Candidate notes on a two-helix minibinder for a bacterial cyclic GMP-AMP synthase

The target was a cyclic GMP-AMP synthase from Sphingomonadales, an enzyme family that makes a cyclic dinucleotide signal; the sequence may be one domain of it.

Target sequence: MIHGDILRQFYDDLLGDVARKIQISRTAYEEAVRHFNVVSAFIHEETSGLSHLDPVIYPQGSFRMASTISAYDDREDYDIDLLLELDINRFAAPEAVLETIASALRKAQGRLKFKSLEVKKRCVTLWYENMHLDITPAVLIPGRQARVIGIFDTHPDRPDHALANPEGFAIWFDDMVRPGVVMDSIKVRASTVPVPQQKPAELKTTRLLTVQLLKRFRDIRCDARDYDRMPSVLLSKIAAEAPPGRGLLANLRSAAQYMAPIVGRPLHVENPACREDLLSDRWPKKAVSQRMLAEDLNHLVTKLDDLLAEGTQLEKKQIIRDLFGENAAAEGYRLAAERAAAKSREGAFGIAAGGGAAGAGTSAKSTVAPKHRFYGDPE

The binder was a 67-residue minibinder built mainly from two helices, called helix 1 and helix 2 below.

Starting binder sequence: MSEKEKLSDYLKKLRKEIDELEKEYREAIEKHKNSGNKEAIKKIKEFGQDAAEQIAIYNAFQQKLPD

A model of the two together, with the target as the first chain:
């Protein structure tokens, strides 16, 4: 199966480049860390009015798990999720807790440099030009595993006070997707949890890259077909439990095939680090969303199979565009072409050295680019 | 059919696709020369980019063809 293996390896490499394109850029990540550090420093100062509450602020969600992705359209807006543990009454009124935090941060707008502040159902959001910080207040629950917390929720259809363990989930998730390649800078400390370094995408495991690709696919499909967006934590939990595949294409296919029957049925999905933390408690709002997401995951399986089936490379490029977006697909194919061009130049030098002459001779009969300007550059 | 023959057949199909893209590119240039139409210019650039990509992919796979 040399032909099949070559084609599979091509799409493994292409999907890896697509996944790298969709992740948060190094520049945006460093900006997020700077915003986090400034907010954390302010909260710990007496002038905040929060320092006497023994604050502990740390990342959660995709920022904690190094799986943050960009929007699939041209706008930049990264979701940076933070927890703020405070020494307050476990059963304090959620509206009062959120306003206490909002009032303190609002007074520091000039120093913190956010454009606006929004009080949401469970968090206070600081809006910046290209990202937003969601600061979720919490209370550490004594006598439980480290970082079991109480959450404050103003949503009329949810409990005011629920248990969660986002840090425990992230540790579990790391074990599931990154065994043996964990550069874990995160040991939870009583007063400060350091922000983990975002690994370059080439150091991320196949399973972590699969989660990034599934999150991009979810975003495109739920927007295009107007159904409830599955929460990233729920998607990440189910995907992390999927049978592994050999290579990124097979792993992504395995995850989609595993998830489809699960998400299409009524869900009860617990945080493995905290059974009271029900990851499925907010999705779906509309029951039809489960059927529609299951259909889309089956569609993903079919389209991934089409990459290895009979068809033109242009038809397969359109598959990648449809699944993961125009910008990510364009970058993936641009990088594939650049690698191929670099190898062609190396082959030409190999001819001069004699080592690859037979192979280069074969390719030379078919490698001469037309003299015309096909590469999109006008004269 | 041998693995060498399967790869060779794949390369022939890919070469045919490249030839079709080059034809479409040349036809688009001729049809829209001196045009200020943004959509026509975009289409021409897309054909050129697609052809360049397919040529690069063809070259990479050609290097894997055993003698």
């Amino acid at each position: 199966m040399i032909h099949g293996d070559i084609l599979r390896q091509f799409y493994d490499d292409l999907l890896g480049d697509v996944a790298r394109k969709i992740q948060i850029s190094r520049t945006a990540y460093e900006e997020a860390v700077r915003h986090f550090n400034v907010v954390s420093a302010f909260i710990h100062e007496e002038t905040s009015g929060l320092s006497h509450l023994d604050p502990v602020i740390y990342p959660q969600g995709s920022f904690r798990m190094a799986s943050t992705i960009s929007a699939y359209d041209d706008r930049e807006d990264y979701d940076i999720d933070l927890l703020l543990e405070l020494d307050i009454n476990r059963f304090a009124a959620p509206e009062a807790v959120l306003e206490t935090i909002a009032s303190a941060l609002r007074k520091a707008q000039g120093r913190l440099k956010f454009k606006s502040l929004e009080v949401k159902k469970r968090c206070v959001t600081l809006w910046y030009e290209n990202m937003h910080l969601d600061i979720t207040p919490a209370v550490l629950i004594p006598g439980r595993q480290a970082r079991v917390i109480g959450i404050f929720d103003t949503h009329p259809d949810r409990p005011d006070h629920a248990l969660a363990n986002p840090e425990g989930f992230a540790i579990w998730f790391d074990d599931m997707v990154r065994p043996g390649v964990v550069m874990d800078s995160i040991k939870v400390r009583a007063s400060t949890v350091p922000v983990p370094q975002q690994k370059p995408a080439e150091l991320k495991t196949t399973r972590l890259l699969t989660v990034q690709l599934l999150k991009r696919f979810r975003d495109i499909r739920c927007d295009a077909r107007d159904y409830d967006r599955m929460p990233s934590v729920l998607l990440s939990k189910i995907a992390a439990e999927a049978p592994p595949g050999r290579g990124l294409l097979a792993n992504l296919r395995s995850a989609a095939q595993y998830m489809a029957p699960i998400v299409g049925r009524p869900l009860h999905v617990e945080n493995p680090a905290c059974r009271e933390d029900l990851l499925s408690d907010r999705w779906p709002k509309k029951a039809v969303s489960q059927r529609m997401l299951a259909e889309d995951l089956n569609h993903l399986v079919t389209k991934l199979d089409d990459l290895l089936a009979e068809g033109t490379q242009l038809e397969k490029k359109q598959i990648i565009r449809d699944l993961f977006g125009e910008n990510a697909a364009a970058e993936g194919y641009r990088l594939a072409a650049e690698r191929a061009a670099a190898k062609s130049r190396e082959g030409a030098f190999g001819i001069a050295a004699g080592g690859g002459a037979a192979g280069a001779g074969t390719s030379a009969k078919s490698t001469v680019a037309p003299k015309h300007r096909f590469y999109g550059d006008p004269e | 059919m041998s693995e060498k023959e399967k790869l060779s057949d794949y390369l022939k199909k890919l070469r045919k696709e490249i030839d079709e893209l080059e034809k479409e590119y040349r036809e688009a240039i001729e049809k829209h020369k001196n045009s200020g139409n943004k959509e026509a210019i975009k289409k021409i650039k897309e054909f050129g980019q697609d052809a360049a990509e397919q040529i690069a992919i063809y070259n990479a796979f050609q290097q894997k063809l055993p003698d």

The target site combined the start of the chain with helical stretches from much later in the sequence. M1, I2, H3, G4, I6, L7 and F10 came from the beginning. Q313, L314, K317 and R321 lay further along, with E310 and T312 in a loop just before them, followed by Y333, R334, A337, A340, A341, K343, S344 and G347, and finally F374. It was a mixed surface: greasy and aromatic side chains for a binder to cover, basic ones at K317, R321, R334 and K343, and an acidic one at E310. All structures and binding effects described here were computed, not measured, and they may be wrong. The starting design had no modelled placement on the target that could be trusted, so its contacts could not be described residue by residue.

The first candidate carried two substitutions, K13N in helix 1 and F61W in helix 2. K13 was a long, positively charged side chain and F61 a mid-sized aromatic one; neither had a dependable contact to report. N13 was shorter and neutral, while W61 was bulkier but still aromatic. The pair was predicted to be deleterious, and the starting design was kept. The new placement was no more trustworthy than the old, so the contacts did not explain the result, and the blame could not be divided between the two changes.

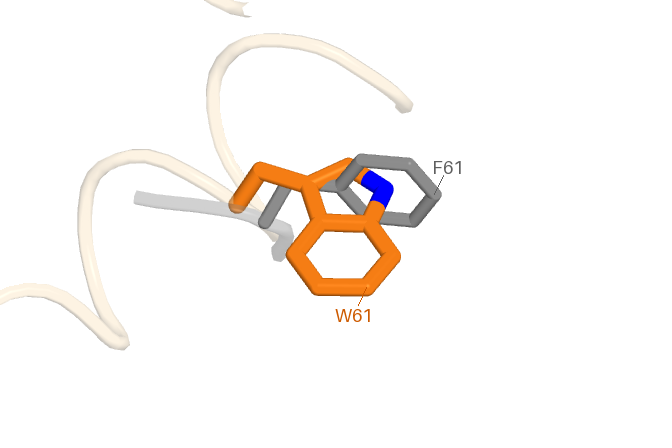
Close-up of F61W, with the old side chain in gray and the new one in orange; target residues would be blue, but none is close enough to be drawn. Only one of the repeated predictions is pictured each time, with dashes for its possible hydrogen bonds; only those that persist from model to model count as bonds in the text.

The next candidate tested position 13 alone, with K13S. Serine is small, polar and uncharged, so both the reach and the charge of the lysine were removed. This candidate ranked worse than the best design so far, which stayed unchanged. The model again gave no reliable contacts. A tentative inference is that a long, positive side chain was preferred here, since a short neutral one did poorly by itself.

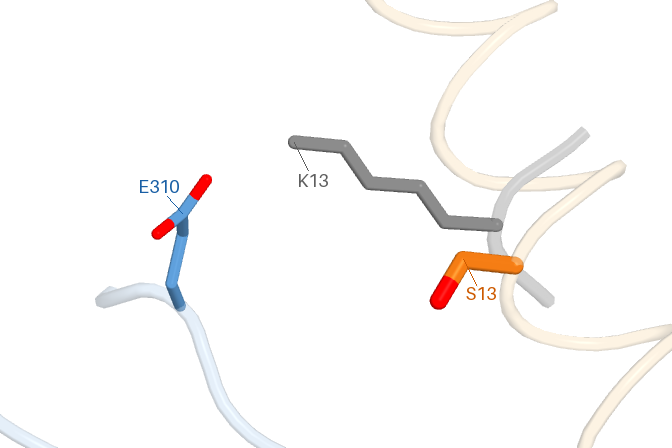
Close-up of K13S, with the target's E310 drawn.

K45E came next, in helix 2. It swapped a positive side chain for a negative one, again at a position whose contacts with the target could not be read with confidence. Predicted binding was weaker, and the substitution was dropped. The reversal of charge is the obvious chemical difference, but no dependable contact showed what it had disturbed.

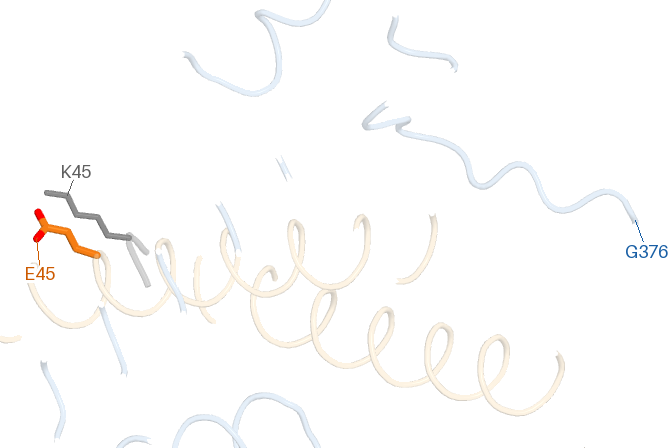
Close-up of K45E, with the target's G376 drawn.

Attention returned to position 61 with F61L, a single substitution that kept the side chain greasy but removed its aromatic ring. F61 still had no trustworthy partner on the target. The modelled interface deteriorated, and F61 was retained. Leucine's contacts were equally uncertain; the loss of the flat ring is a possible reason, not a demonstrated one.

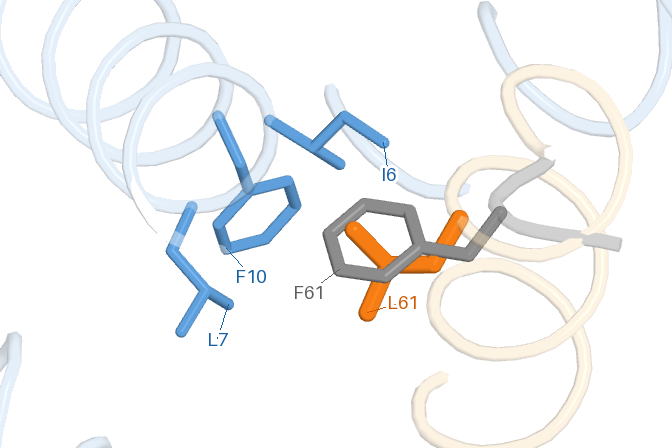
Close-up of F61L, with the target's I6, L7 and F10 drawn.

F61I placed a different greasy side chain at the same position, branched close to the backbone and also without a ring. It was compared with the same phenylalanine, whose surroundings remained unclear. Like leucine, isoleucine was predicted to be deleterious, and the best design so far did not change. Together, the two aliphatic versions suggest that greasiness alone was not enough at position 61, although the modelled contacts could not confirm it.

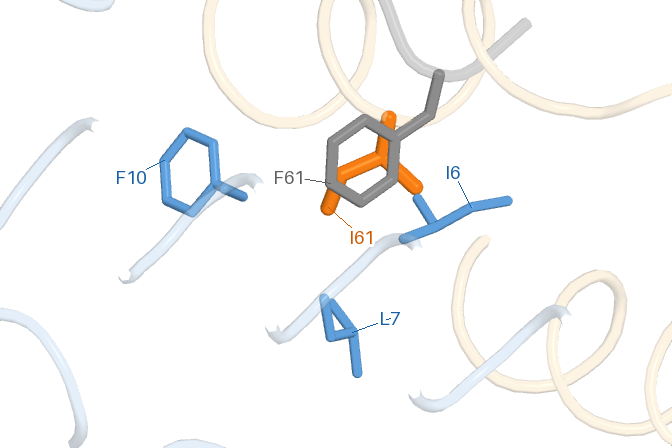
Close-up of F61I, with the target's I6, L7 and F10 drawn.

The neighbouring residue was then changed by Q62L, near the end of helix 2. The polar glutamine, which had no reliable contact, gave way to a greasy leucine of similar size. The candidate ranked worse and was not carried forward. No dependable contact appeared for L62 either, so the cause was left open.

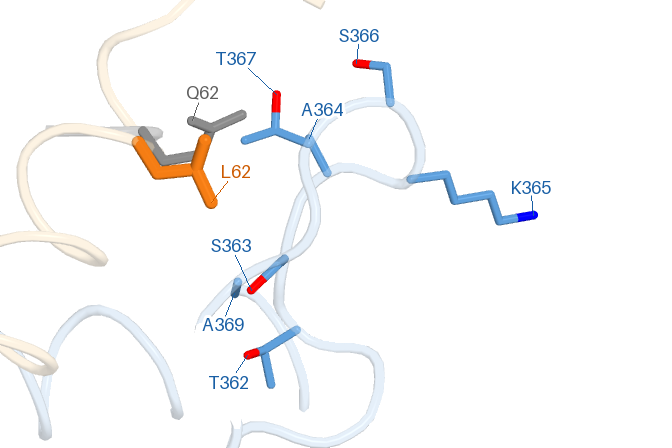
Close-up of Q62L, with the target's T362, S363, A364, K365, S366, T367 and A369 drawn.

In L7H, a leucine in helix 1 became histidine, a ring that can both stack and hydrogen bond. L7 had shown no contact that could be trusted. The substitution was predicted to be beneficial, and H7 became part of the best design so far. In the new model H7 hydrogen bonded to the target's H3 and lay against H3 and I6. Histidine probably suited this spot because it could meet a polar ring and a greasy neighbour at once, where leucine could offer only greasy contact.

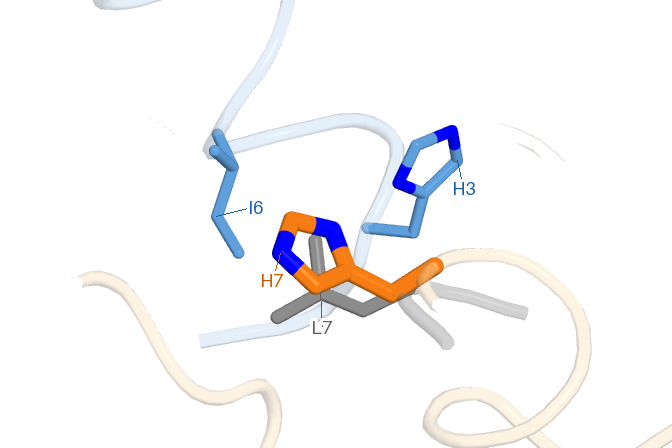
Close-up of L7H, with the target's H3 and I6 drawn.

The following candidate combined Y25F in helix 1 with E53D in helix 2. In the best design so far, Y25 hydrogen bonded to the backbone of the target's Y375, and E53 formed a salt bridge with K317. The pair was predicted to be neutral, and the best design was left as it was. F25 gave up the hydrogen bond but rested against Y375, while D53 kept the salt bridge. The placement also moved: the binder's K13 exchanged a salt bridge with E310 for a hydrogen bond to the backbone of G311, D50 gained a salt bridge with R321, I57 reached Q313, and P66 lost its contact with I2. These gains and losses may have roughly cancelled out.

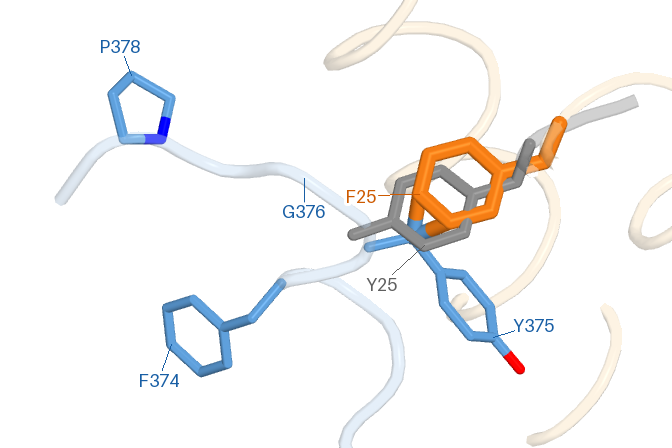
Close-up of Y25F, with the target's F374, Y375, G376 and P378 drawn.

E53Y then tested position 53 by itself, replacing the acidic side chain that bridged to K317 with a large, neutral aromatic one. Predicted binding was far weaker, a large loss, and E53 was kept. The modelled placement also ceased to be trustworthy, so no contact could be assigned to Y53. The likely reason is that tyrosine cannot supply the negative charge that K317 had been paired with; aspartate, which can, had kept that bridge in the previous candidate.

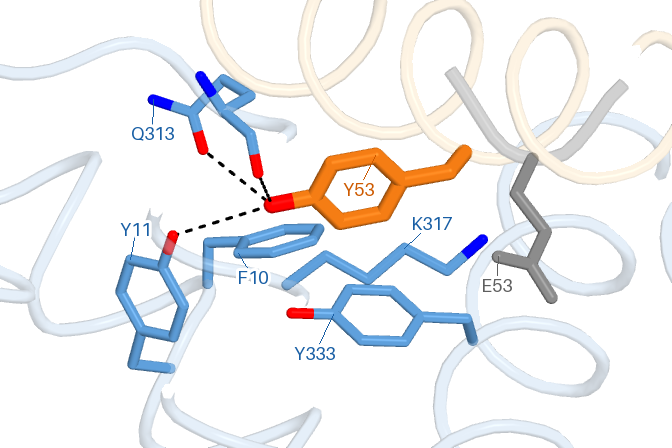
Close-up of E53Y, with the target's F10, Y11, Q313, K317 and Y333 drawn.

With E22K, an acidic residue of helix 1 became a basic one. E22 had made no lasting contact with the target. The modelled interface improved, and K22 joined the best design so far. K22 lay against F374 and formed a salt bridge with D377, and as the placement shifted, the binder's R15 also formed salt bridges with D377 and E379. The acidic tail of the target probably favoured a positive side chain over a negative one.

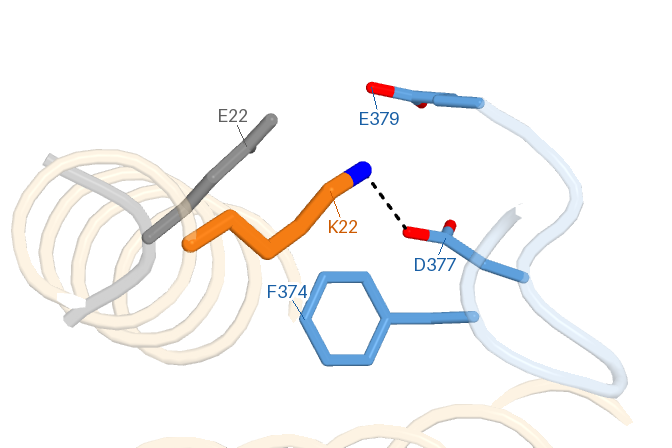
Close-up of E22K, with the target's F374, D377 and E379 drawn.

Two substitutions came together in the next candidate, Y10F in helix 1 and A60F in helix 2. Y10 had rested against the target's H3 and L7 and hydrogen bonded to Q313, whereas the small A60 had only a marginal contact with A340. The pair ranked better, and both changes were carried forward. The binder's F10 kept its contact with H3 and L7 but lost the hydrogen bond to Q313, F60 reached the target's own F10, and the binder's L21 now met L314. Added greasy contact may have outweighed the lost hydrogen bond, but the two substitutions were never separated.

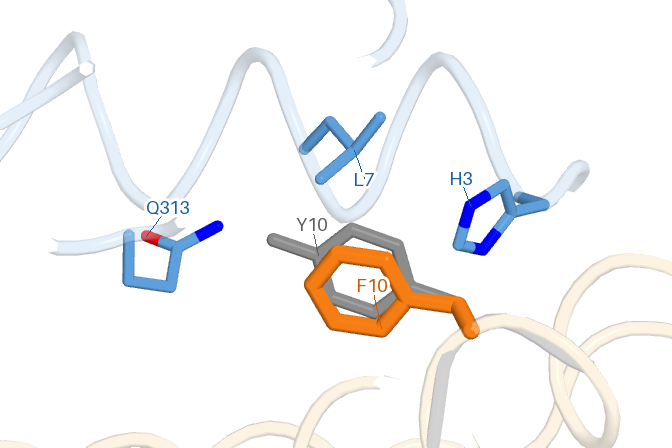
Close-up of Y10F, with the target's H3, L7 and Q313 drawn.

L21F enlarged the side chain that had just come into contact with L314, exchanging a leucine for an aromatic ring in helix 1. The result was predicted to be deleterious, so L21 remained. F21 still touched L314, but the placement shifted and R15 lost its salt bridges with D377 and E379. An unfavourable closeness between the binder's D19 and E379 also disappeared. The larger ring may have cost more in neighbouring charge pairs than it returned.

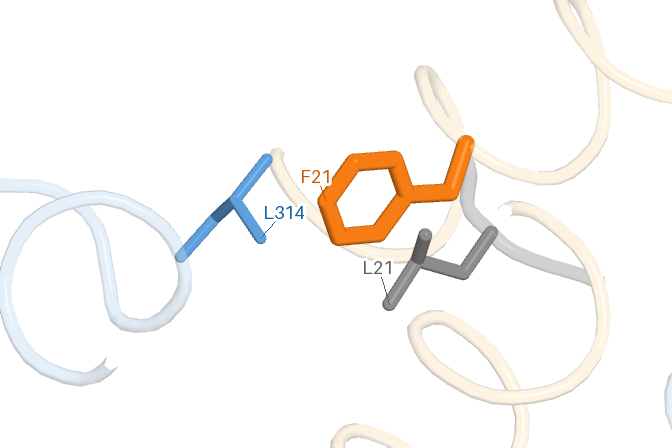
Close-up of L21F, with the target's L314 drawn.

D19L addressed that acidic residue directly, replacing it with a neutral, greasy leucine. D19 sat near the target's E379, like charge facing like. The candidate was predicted to be neutral, and D19 stayed in the best design so far. L19 lay against E379 and the binder's I55 gained contact with P378, but R15 lost its salt bridge with D377. Relief from the repulsion may have been offset by that loss.

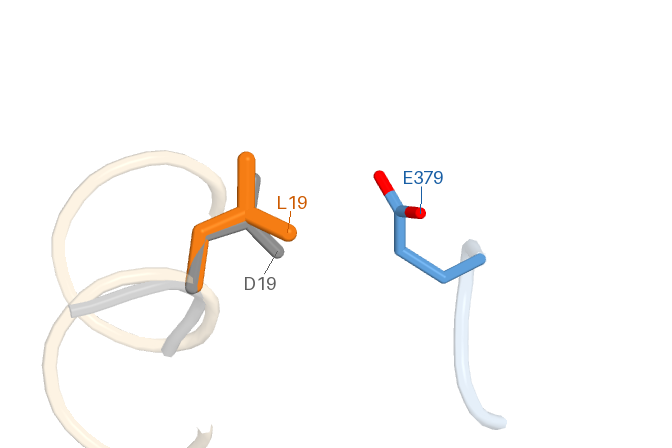
Close-up of D19L, with the target's E379 drawn.

Q54F replaced a polar side chain in helix 2 with an aromatic one. Q54 had been in contact with Q313 alone. Predicted binding was stronger, and F54 was adopted. It covered Q313, L314 and Y333, while E53 gained contact with A337 and F60 with A340. R15 lost its salt bridge with E379 and L21 its contact with L314, and D19 was no longer close to E379. A broad aromatic side chain probably matched this partly greasy patch better than glutamine did.

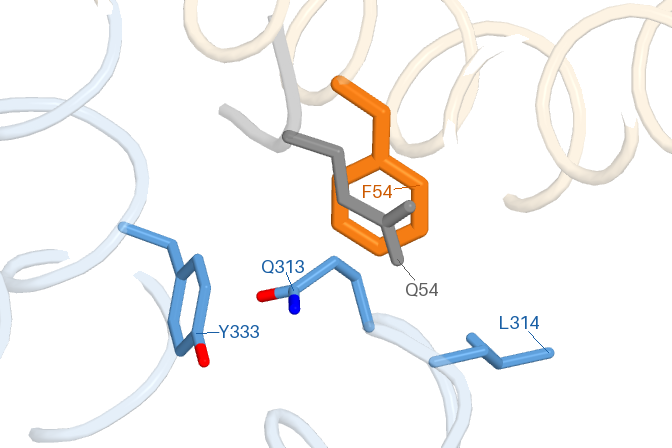
Close-up of Q54F, with the target's Q313, L314 and Y333 drawn.

The overall best design was therefore the one carrying L7H, E22K, Y10F, A60F and Q54F. It ranked far better than the start, and its modelled interface was a confident one.

Final binder sequence: MSEKEKHSDFLKKLRKEIDELKKEYREAIEKHKNSGNKEAIKKIKEFGQDAAEFIAIYNFFQQKLPD

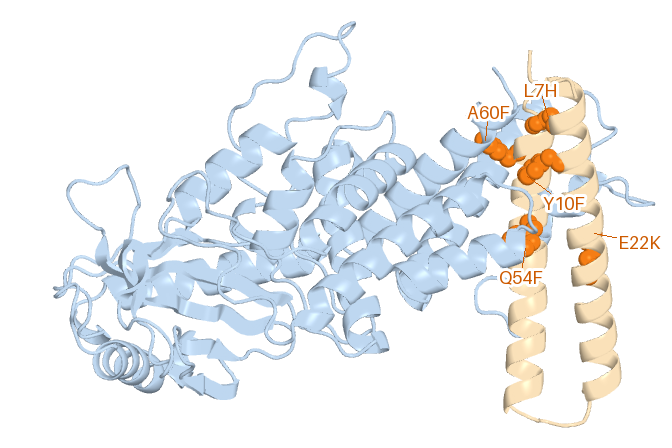
The whole final complex, with the target in pale blue, the binder in pale orange and the side chains that differ from the start as orange spheres.

The predictions favor a binder that covers the target's greasy surface with aromatic side chains and pairs its charges with opposite ones. At position 7, histidine was preferred to leucine, meeting H3. Phenylalanine at position 54 suited Q313, L314 and Y333. Phenylalanines at 10 and 60 also appeared favorable, facing H3 and L7 and facing A340 and K343, but only as a pair. F61 is best kept: in the final model it covered I6, L7 and F10, both aliphatic replacements ranked worse, and tryptophan failed only alongside K13N.

Among the charges, position 53 needs an acidic side chain for K317, which D50 also engaged in the final model. K13 should stay long and positive, since it faced E310 there. Lysine was favored over glutamate at position 22, although its contacts with the acidic tail were not among the confident ones in the final model. Position 19 tolerated either aspartate or leucine, and Y25F was neutral alongside E53D. The predictions advise against a neutral aromatic at 53, a bulkier ring at 21, K45E and Q62L, the last two for reasons the contacts left unexplained.